Researcher: Let's start with the target, a plasmid maintenance system killer protein from an unclassified member of the Opitutae. The sequence may cover only one domain.

Target sequence: MEPYDFALDAEAIHAFTSESGREREKLLQIFDGLARHPFEPGDYSESGLTGREYQVKLQDDLIVTWWVDHAAKEVRIVRLEWA

Researcher: The binder is a nanobody, a single antibody domain, numbered straight along its chain.

Starting nanobody: QVQLVESGGGLVQAGGSLRLSCAASGNIQRLYIMGWYRQTPGSQRELVATIVLFRSKEAGNTNYVDSVKGRFTISGDNAKNTVYLQMSSLKPEDTAVYYCNLRQRPSGGSPLEDYWGQGTQVTVSS

In silico complex, binder last:
């Protein structure tokens, strides 16, 4: 299967750029993993605007929220939250 | 183990209000998600609202199913490991059993822990 790409929206970009270079590298590995498995569900789902279903996963001290644009073959990262 | 104790359900007239509470105890992590789900007979359990909780700082993101936005508010008190659902402008279609949920992952390789309360009945009369 051809891999998907990932993209961060504005809120996620702000959170991502606030981290150190080493922490950003760890985040990029997480995002790459999501893009390589675009059909795997998260730990639970959220309802979004217009009824879009978002996936949520707890990994280490991080919560990642995304949805998958299958038409664009893109995992869209919408939120990052840390303990 | 984590235990969840729900309270606040009952019978209320349409347009009325109720406040649900869920107190969590036991081995609660630094980062966890609590929420409320509801279920009517013959249907799947439906997410109502979730909140991200931290033991050492203010709560994070909240999320709501569209049908309750503007009417229900989820909030947390991390000092008590307790979540509340303030339900206002109640409608007969809000009638259901409401379940408290807590999710957490103790460490990077650990399975997700997923705990449920026993449920509390909410009945909204016309």
């Amino acid at each position: 299967m051809e891999p998907y790409d990932f993209a961060l929206d504005a809120e996620a970009i702000h959170a991502f750029t606030s981290e150190s270079g080493r922490e950003r590298e760890k985040l990029l590995q997480i995002f790459d993993g999501l893009a390589r498995h675009p059909f795997e569900p998260g730990d639970y789902s959220e309802s979004g605007l217009t009824g879009r279903e978002y996936q949520v996963k707890l990994q280490d001290d991080l919560i990642v929220t995304w949805w998958v644009d299958h038409a664009a073959k893109e995992v869209r990262i919408v939120r990052l939250e840390w303990a | 183990q984590v235990q969840l104790v729900e309270s606040g359900g009952g019978l209320v007239q349409a347009g009325g209000s109720l406040r649900l509470s869920c107190a969590a105890s036991g081995n609660i992590q630094r980062l966890y998600i609590m929420g409320w789900y509801r279920q009517t007979p013959g249907s799947q359990r439906e997410l109502v609202a979730t909140i991200v909780l931290f033991r050492s700082k203010e709560a994070g993101n909240t999320n709501y199913v569209d049908s309750v936005k503007g009417r229900f508010t989820i909030s947390g008190d991390n000092a008590k490991n307790t979540v509340y659902l303030q339900m206002s402008s109640l409608k007969p279609e809000d009638t259901a059993v409401y379940y408290c949920n807590l999710r957490q992952r103790p460490s990077g390789g650990s399975p997700l822990e997923d705990y449920w309360g026993q449920g509390t009945q909410v009945t909204v009369s016309s």

Researcher: What does the target's site look like?

Modeller: It is mostly strand, with some loop. Tyr44, Leu58, Ile63, Trp82 and Ala83 offer nonpolar surface; Asp43, Glu46, Asp60, Asp61 and Glu81 add negative charge, and Arg79 is a positive spot. Both the structures and the effects on binding here are computed estimates; no experiment has tested them.

Researcher: Round 1 is arginine 30 to asparagine, in CDR1. Arg30 forms a salt bridge with the target's Asp61. Would the binder be predicted to hold the target more firmly?

Modeller: No, less firmly, so the reference stays. The model doesn't settle where Asn30 sits. Asparagine carries no charge, so the salt bridge is probably what is missed.

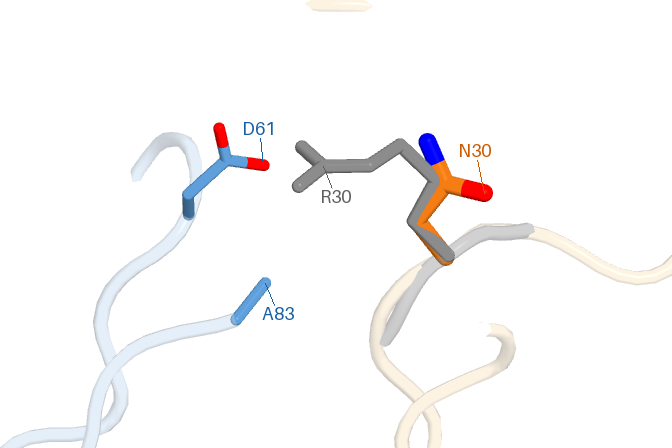
Arginine 30 to asparagine near target Asp61 and Ala83, laid onto the earlier pose, with the old side chain gray, the new one orange and target residues blue. Each close-up shows one of several predicted models, with close polar atoms joined by dashes; the text follows the consensus of the predictions, so the two can differ.

Researcher: Round 2 is leucine 112 to glycine, in CDR3. Leu112 rests against the target's Asp43. What is the expected outcome relative to the reference?

Modeller: Likely much impaired, and the reference is unchanged. No contacts can be read for Gly112, but glycine has no side chain to fill the space leucine leaves, which may be the cause.

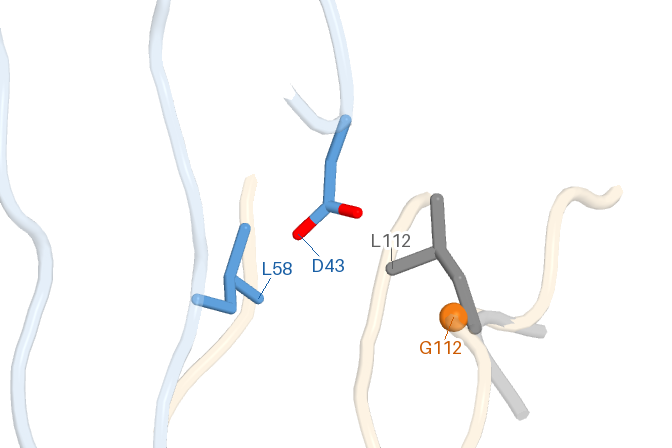
Leucine 112 to glycine beside target Asp43 and Leu58, laid onto the earlier pose.

Researcher: Round 3 is leucine 112 to glutamate, with the same Asp43 contact at stake. Does this swap strengthen the predicted hold?

Modeller: No, predicted binding gets far weaker, and the reference stands. The new contacts are unresolved. A negative side chain close to the negative Asp43 would probably be repelled.

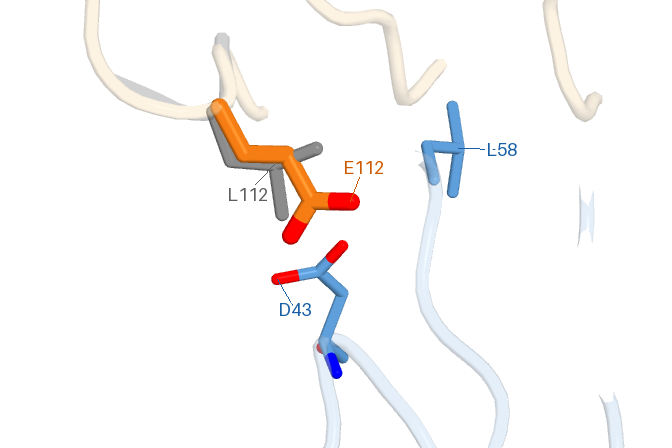
Leucine 112 to glutamate beside target Asp43 and Leu58, laid onto the earlier pose.

Researcher: Round 4 combines arginine 30 to leucine, glycine 108 to alanine and leucine 112 to isoleucine. Arg30 pairs with Asp61, Gly108 in CDR3 only grazes Asp60, and Leu112 lies on Asp43. Is predicted binding going down?

Modeller: Yes, it goes down, and the reference is kept. The modelled contacts are too uncertain to use. Leucine 30 can't pair with Asp61, which may contribute, but nothing here separates the three swaps.

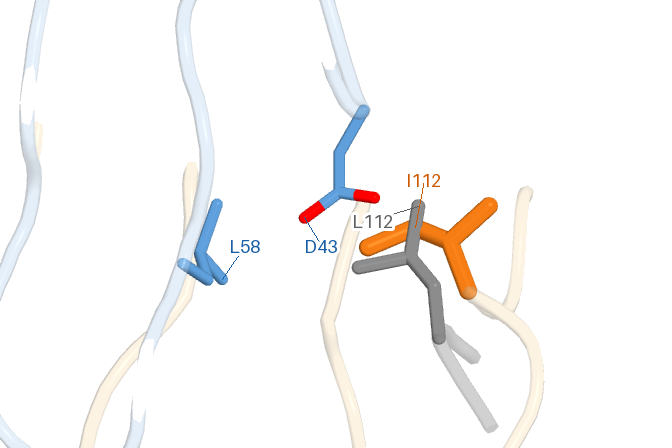
Leucine 112 to isoleucine, one of three swaps, beside target Asp43 and Leu58.

Researcher: Round 5 is arginine 103 to lysine, in CDR3. Arg103 packs against the target's Tyr44. Would this be expected to raise or lower binding?

Modeller: Raise it, most likely, so this design becomes the reference. Lys103 still packs against Tyr44, and Gly108 gains a backbone hydrogen bond to Asp60. Lysine keeps the positive charge, so that new bond may be part of the gain.

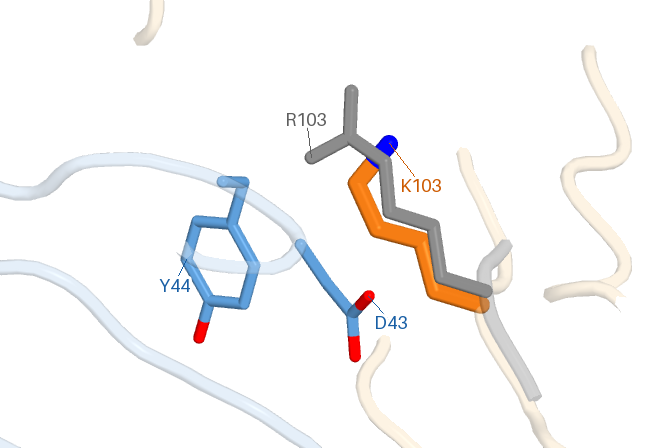
Arginine 103 to lysine at target Asp43 and Tyr44.

Researcher: Round 6 is leucine 112 to phenylalanine. Leu112 still sits against Asp43. In short, what is the expected effect on binding?

Modeller: Expected to have about no effect, so the reference stays. Phe112 touches both Asp43 and Tyr44, and the binder's Leu47 picks up Glu46, but Gly108 loses its bond to Asp60. The gains and the loss may roughly cancel.

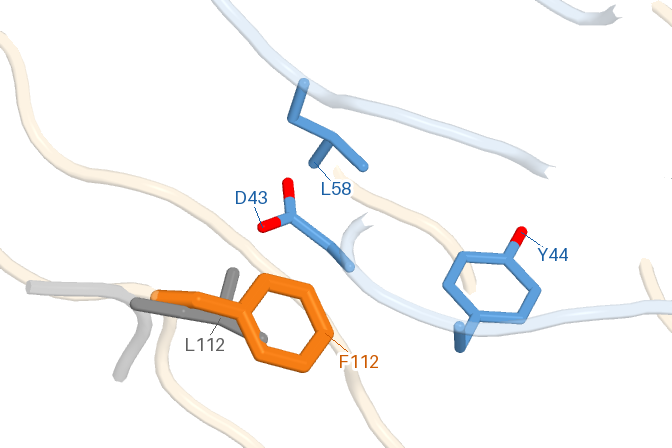
Leucine 112 to phenylalanine near target Asp43, Tyr44 and Leu58.

Researcher: Round 7 joins threonine 50 to leucine, phenylalanine 54 to tyrosine and glycine 108 to serine. Thr50, in CDR2, lightly touches Tyr44 and Glu46; Phe54, also in CDR2, packs on Trp82 and Ala83; Gly108 makes its backbone bond to Asp60. Would the modelled binder hold on more firmly?

Modeller: No, far less firmly, and the reference is unchanged. The prediction gives no dependable contacts for the new residues, so neither the cause nor the swap responsible can be named.

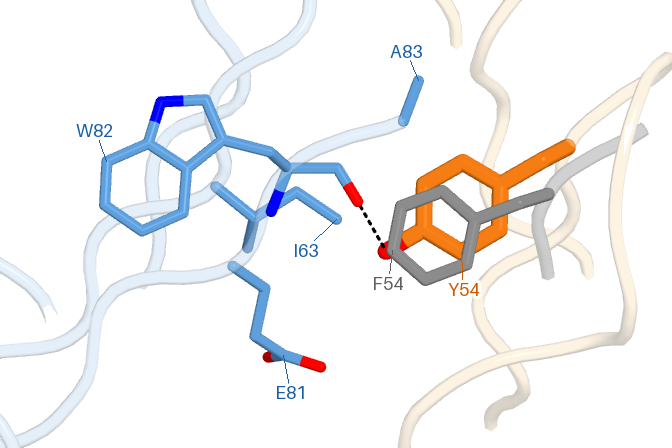
Phenylalanine 54 to tyrosine, one of three swaps, near target Ile63, Glu81, Trp82 and Ala83.

Researcher: Round 8 takes arginine 30 to tryptophan, leucine 31 to phenylalanine and valine 52 to asparagine. Arg30 pairs with Asp61 and packs on Ala83. Leu31, in CDR1, covers Leu58, Asp61, Leu62, Ile63 and Ala83. Val52, in CDR2, packs on Ile63. What is the expected outcome against the reference?

Modeller: Likely impaired, so the reference holds. The binder settles in a different pose: Trp30 moves to Tyr44, Phe31 to Tyr44 and Leu58, and Asn52 has only a slight touch on Leu58. Tryptophan can't replace the charge pairing with Asp61, a plausible part of the loss, though the swaps came together.

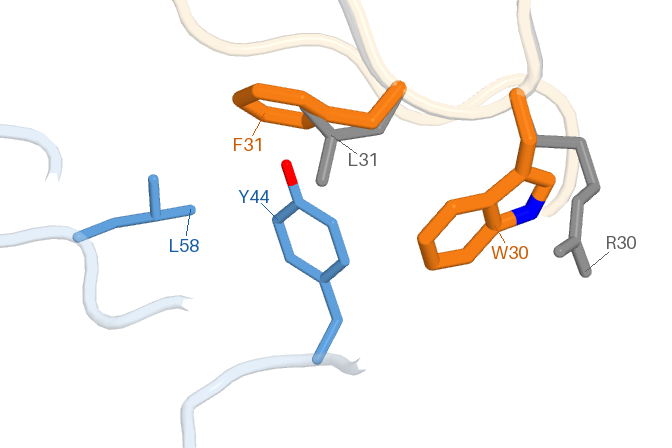
Arginine 30 to tryptophan and leucine 31 to phenylalanine near target Tyr44 and Leu58, with the old binder laid onto the new pose.

Researcher: Round 9 is phenylalanine 54 to valine. Phe54 packs on Trp82 and Ala83. Does the swap strengthen predicted binding?

Modeller: No, it is predicted to get far weaker, and the reference stays. Val54 reaches Ala83 but not Trp82, and the neighbouring Lys57 loses its hydrogen bond to Trp82's backbone. Valine is smaller and not aromatic, which probably explains the lost packing.

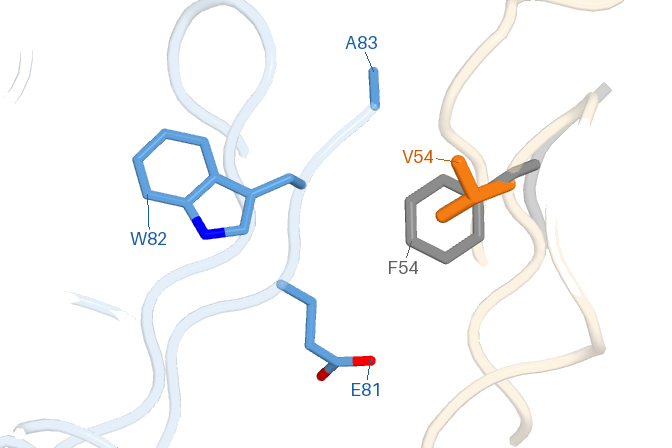
Phenylalanine 54 to valine near target Glu81, Trp82 and Ala83.

Researcher: Round 10 groups lysine 57 to arginine, serine 107 to glycine and leucine 112 to lysine. Lys57, in CDR2, hydrogen-bonds to the backbone of Trp82, Ser107 in CDR3 grazes Asp60, and Leu112 packs on Asp43. Does predicted binding go down?

Modeller: Yes, a long way down, and the reference is kept. The new contacts can't be trusted, so they don't explain the drop or show which swap drives it.

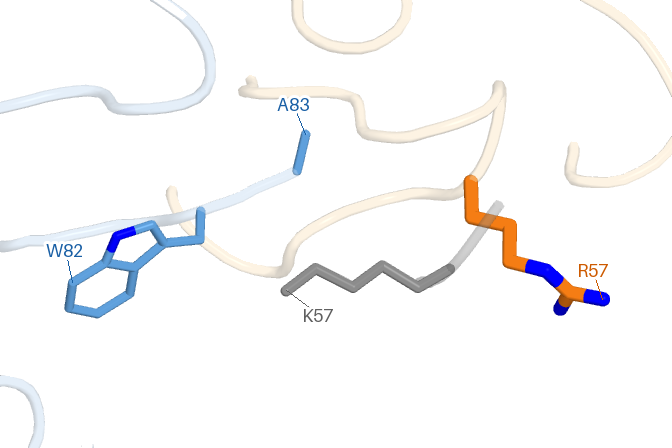
Lysine 57 to arginine, one of three swaps, near target Trp82 and Ala83, laid onto the earlier pose.

Researcher: Round 11 is phenylalanine 54 to arginine, again where the side chain packs on Trp82 and Ala83. Is it expected to raise or lower binding?

Modeller: Raise it, most likely, and this becomes the reference. Arg54 hydrogen-bonds to Trp82's backbone and still packs on Ala83. Leu31 now reaches Trp82, while Lys57 shifts its bond from Trp82's backbone to Ala83's. A long, polar side chain can probably combine packing with hydrogen bonding here.

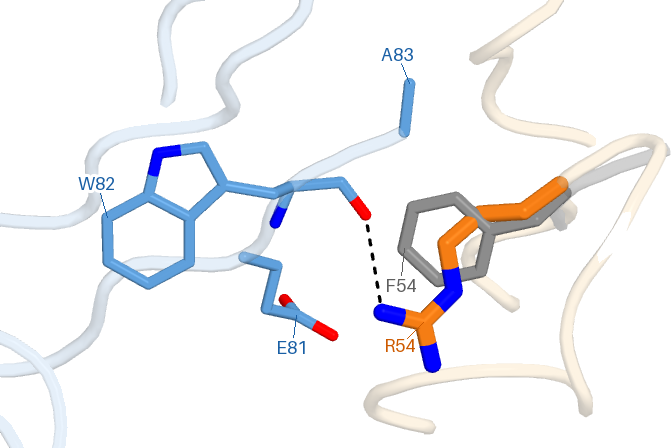
Phenylalanine 54 to arginine near target Glu81, Trp82 and Ala83.

Researcher: Round 12 pairs leucine 31 to lysine with arginine 54 to phenylalanine and leucine 112 to methionine. Leu31 packs on Asp61, Leu62, Ile63, Trp82 and Ala83; Arg54 has the contacts just described; Leu112 lies on Asp43. What is the expected effect, briefly?

Modeller: Expected to diminish binding severely, so the reference stays. No new contacts are clear. Putting a charged lysine where leucine meets largely nonpolar surface may hurt, but the swap at 54 also gives up the arginine, and the shares can't be told apart.

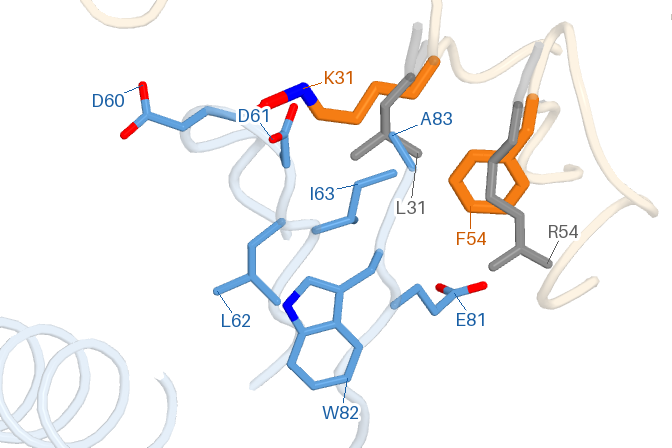
Leucine 31 to lysine and arginine 54 to phenylalanine near target Asp60, Asp61, Leu62, Ile63, Glu81, Trp82 and Ala83.

Researcher: Round 13 brings isoleucine 33 to aspartate, lysine 103 to leucine and glutamine 104 to tyrosine. Ile33, in CDR1, packs on Tyr44, Leu58 and Ile63; Lys103 packs on Tyr44; Gln104 in CDR3 brushes Leu58. Would the hold be firmer, by prediction?

Modeller: No, much less firm, and the reference is unchanged. The model leaves the new contacts open. A charged aspartate suits that nonpolar surface poorly, a likely factor, though not an isolated one.

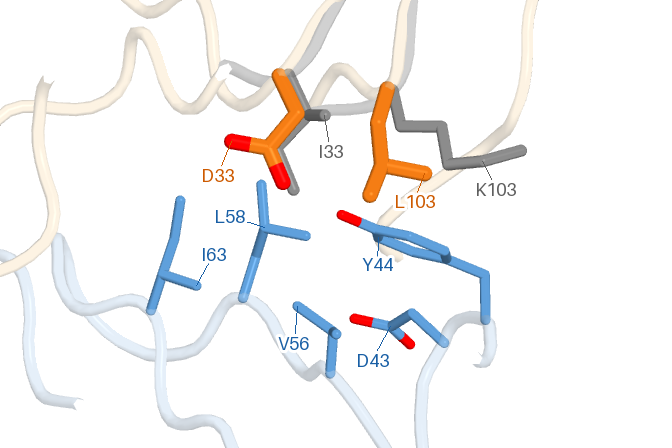
Isoleucine 33 to aspartate and lysine 103 to leucine near target Asp43, Tyr44, Val56, Leu58 and Ile63, laid onto the earlier pose.

Researcher: Round 14 merges tyrosine 32 to phenylalanine, valine 52 to arginine and lysine 57 to arginine. Tyr32, in CDR1, only brushes Leu58; Val52 packs on Ile63 and Glu81; Lys57 packs on Ala83 and bonds to its backbone. How should this compare with the reference?

Modeller: Likely improved, so it becomes the reference. Arg52 forms salt bridges with Glu46 and Glu81, hydrogen-bonds to Tyr44 and keeps Val52's packing. Arg57 and Phe32 repeat the old contacts, and the binder's Asn61 trades a hydrogen bond to Arg79 for one to Glu81. Arg52's charge pairing is the likeliest reason, though the trio was never split.

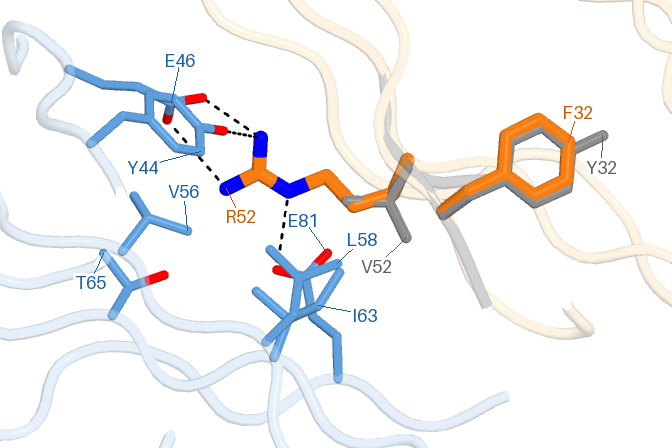
Tyrosine 32 to phenylalanine and valine 52 to arginine near target Tyr44, Glu46, Val56, Leu58, Ile63, Thr65 and Glu81.

Researcher: Round 15 is threonine 50 to valine. Thr50 now hydrogen-bonds to Glu46. Does the swap strengthen the modelled hold?

Modeller: No, predicted binding gets weaker, and the reference stays. Val50 only skims Tyr44 and Glu46. Asn63 gains a hydrogen bond to Glu46, but Leu47 loses Tyr44 and Arg52 lies close to the like-charged Arg79. Valine's side chain can't hydrogen-bond, which probably matters.

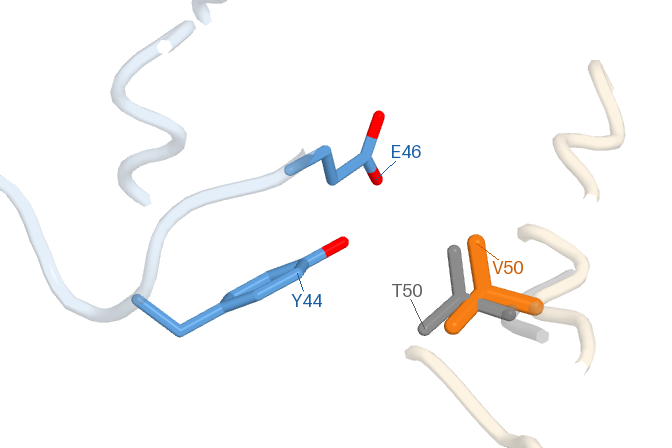
Threonine 50 to valine near target Tyr44 and Glu46.

Researcher: Round 16 unites isoleucine 33 to phenylalanine, glycine 108 to phenylalanine and leucine 112 to isoleucine. Ile33 packs on Tyr44, Leu58 and Ile63, Gly108 makes its backbone bond to Asp60, and Leu112 rests on Asp43. Is predicted binding going down?

Modeller: Yes, sharply, and the reference stands. The contacts are again unresolved. The added bulk at 33 and 108 may fit badly, but the swaps can't be separated.

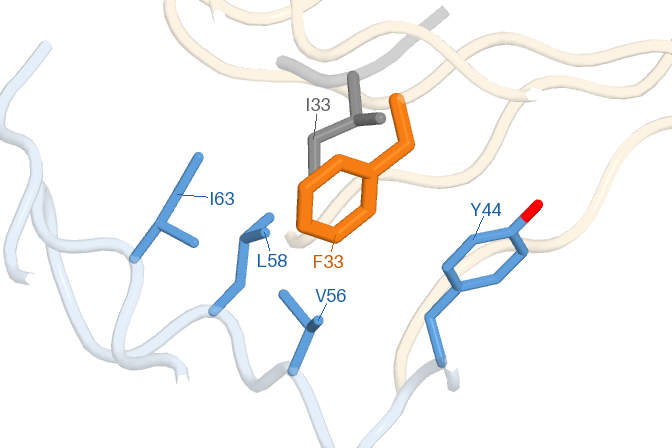
Isoleucine 33 to phenylalanine, one of three swaps, near target Tyr44, Val56, Leu58 and Ile63.

Researcher: Which design is best overall?

Modeller: The one from round 14, predicted to bind far better than the start. It carries Phe32, Arg52, Arg54, Arg57 and Lys103.

Best design: QVQLVESGGGLVQAGGSLRLSCAASGNIQRLFIMGWYRQTPGSQRELVATIRLRRSREAGNTNYVDSVKGRFTISGDNAKNTVYLQMSSLKPEDTAVYYCNLKQRPSGGSPLEDYWGQGTQVTVSS

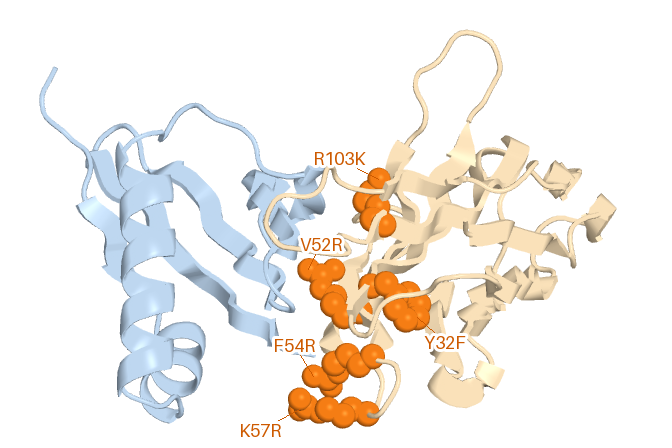
The whole complex, target pale blue and binder pale orange, with side chains that differ from the start as orange spheres.

Researcher: So what does this target want from a binder?

Modeller: The predictions favor positive side chains facing its acidic residues, around a nonpolar core. At 30, arginine suits Asp61; asparagine alone is weaker, and leucine and tryptophan appear only in losing combinations. Arg52 looks valuable beside Glu46 and Glu81, though it arrived with other swaps. Arg105, never varied, pairs with Asp43.

At 54, arginine is favored over phenylalanine, and valine is poor. Lysine at 103 is preferred to arginine. At 57, either lysine or arginine can bond to the target's backbone; arginine there appears in both a losing and a winning combination.

Nonpolar side chains seem to belong at 31, 33 and 112. Leucine and phenylalanine do about equally well at 112, while glycine and glutamate are strongly disfavored. Threonine at 50 is worth keeping for its hydrogen bond to Glu46. Gly108 is best left alone, with some doubt, since its replacements were only tried in groups. Above all, the predictions advise against negative charge beside Asp43 and against giving up the charge that meets Asp61.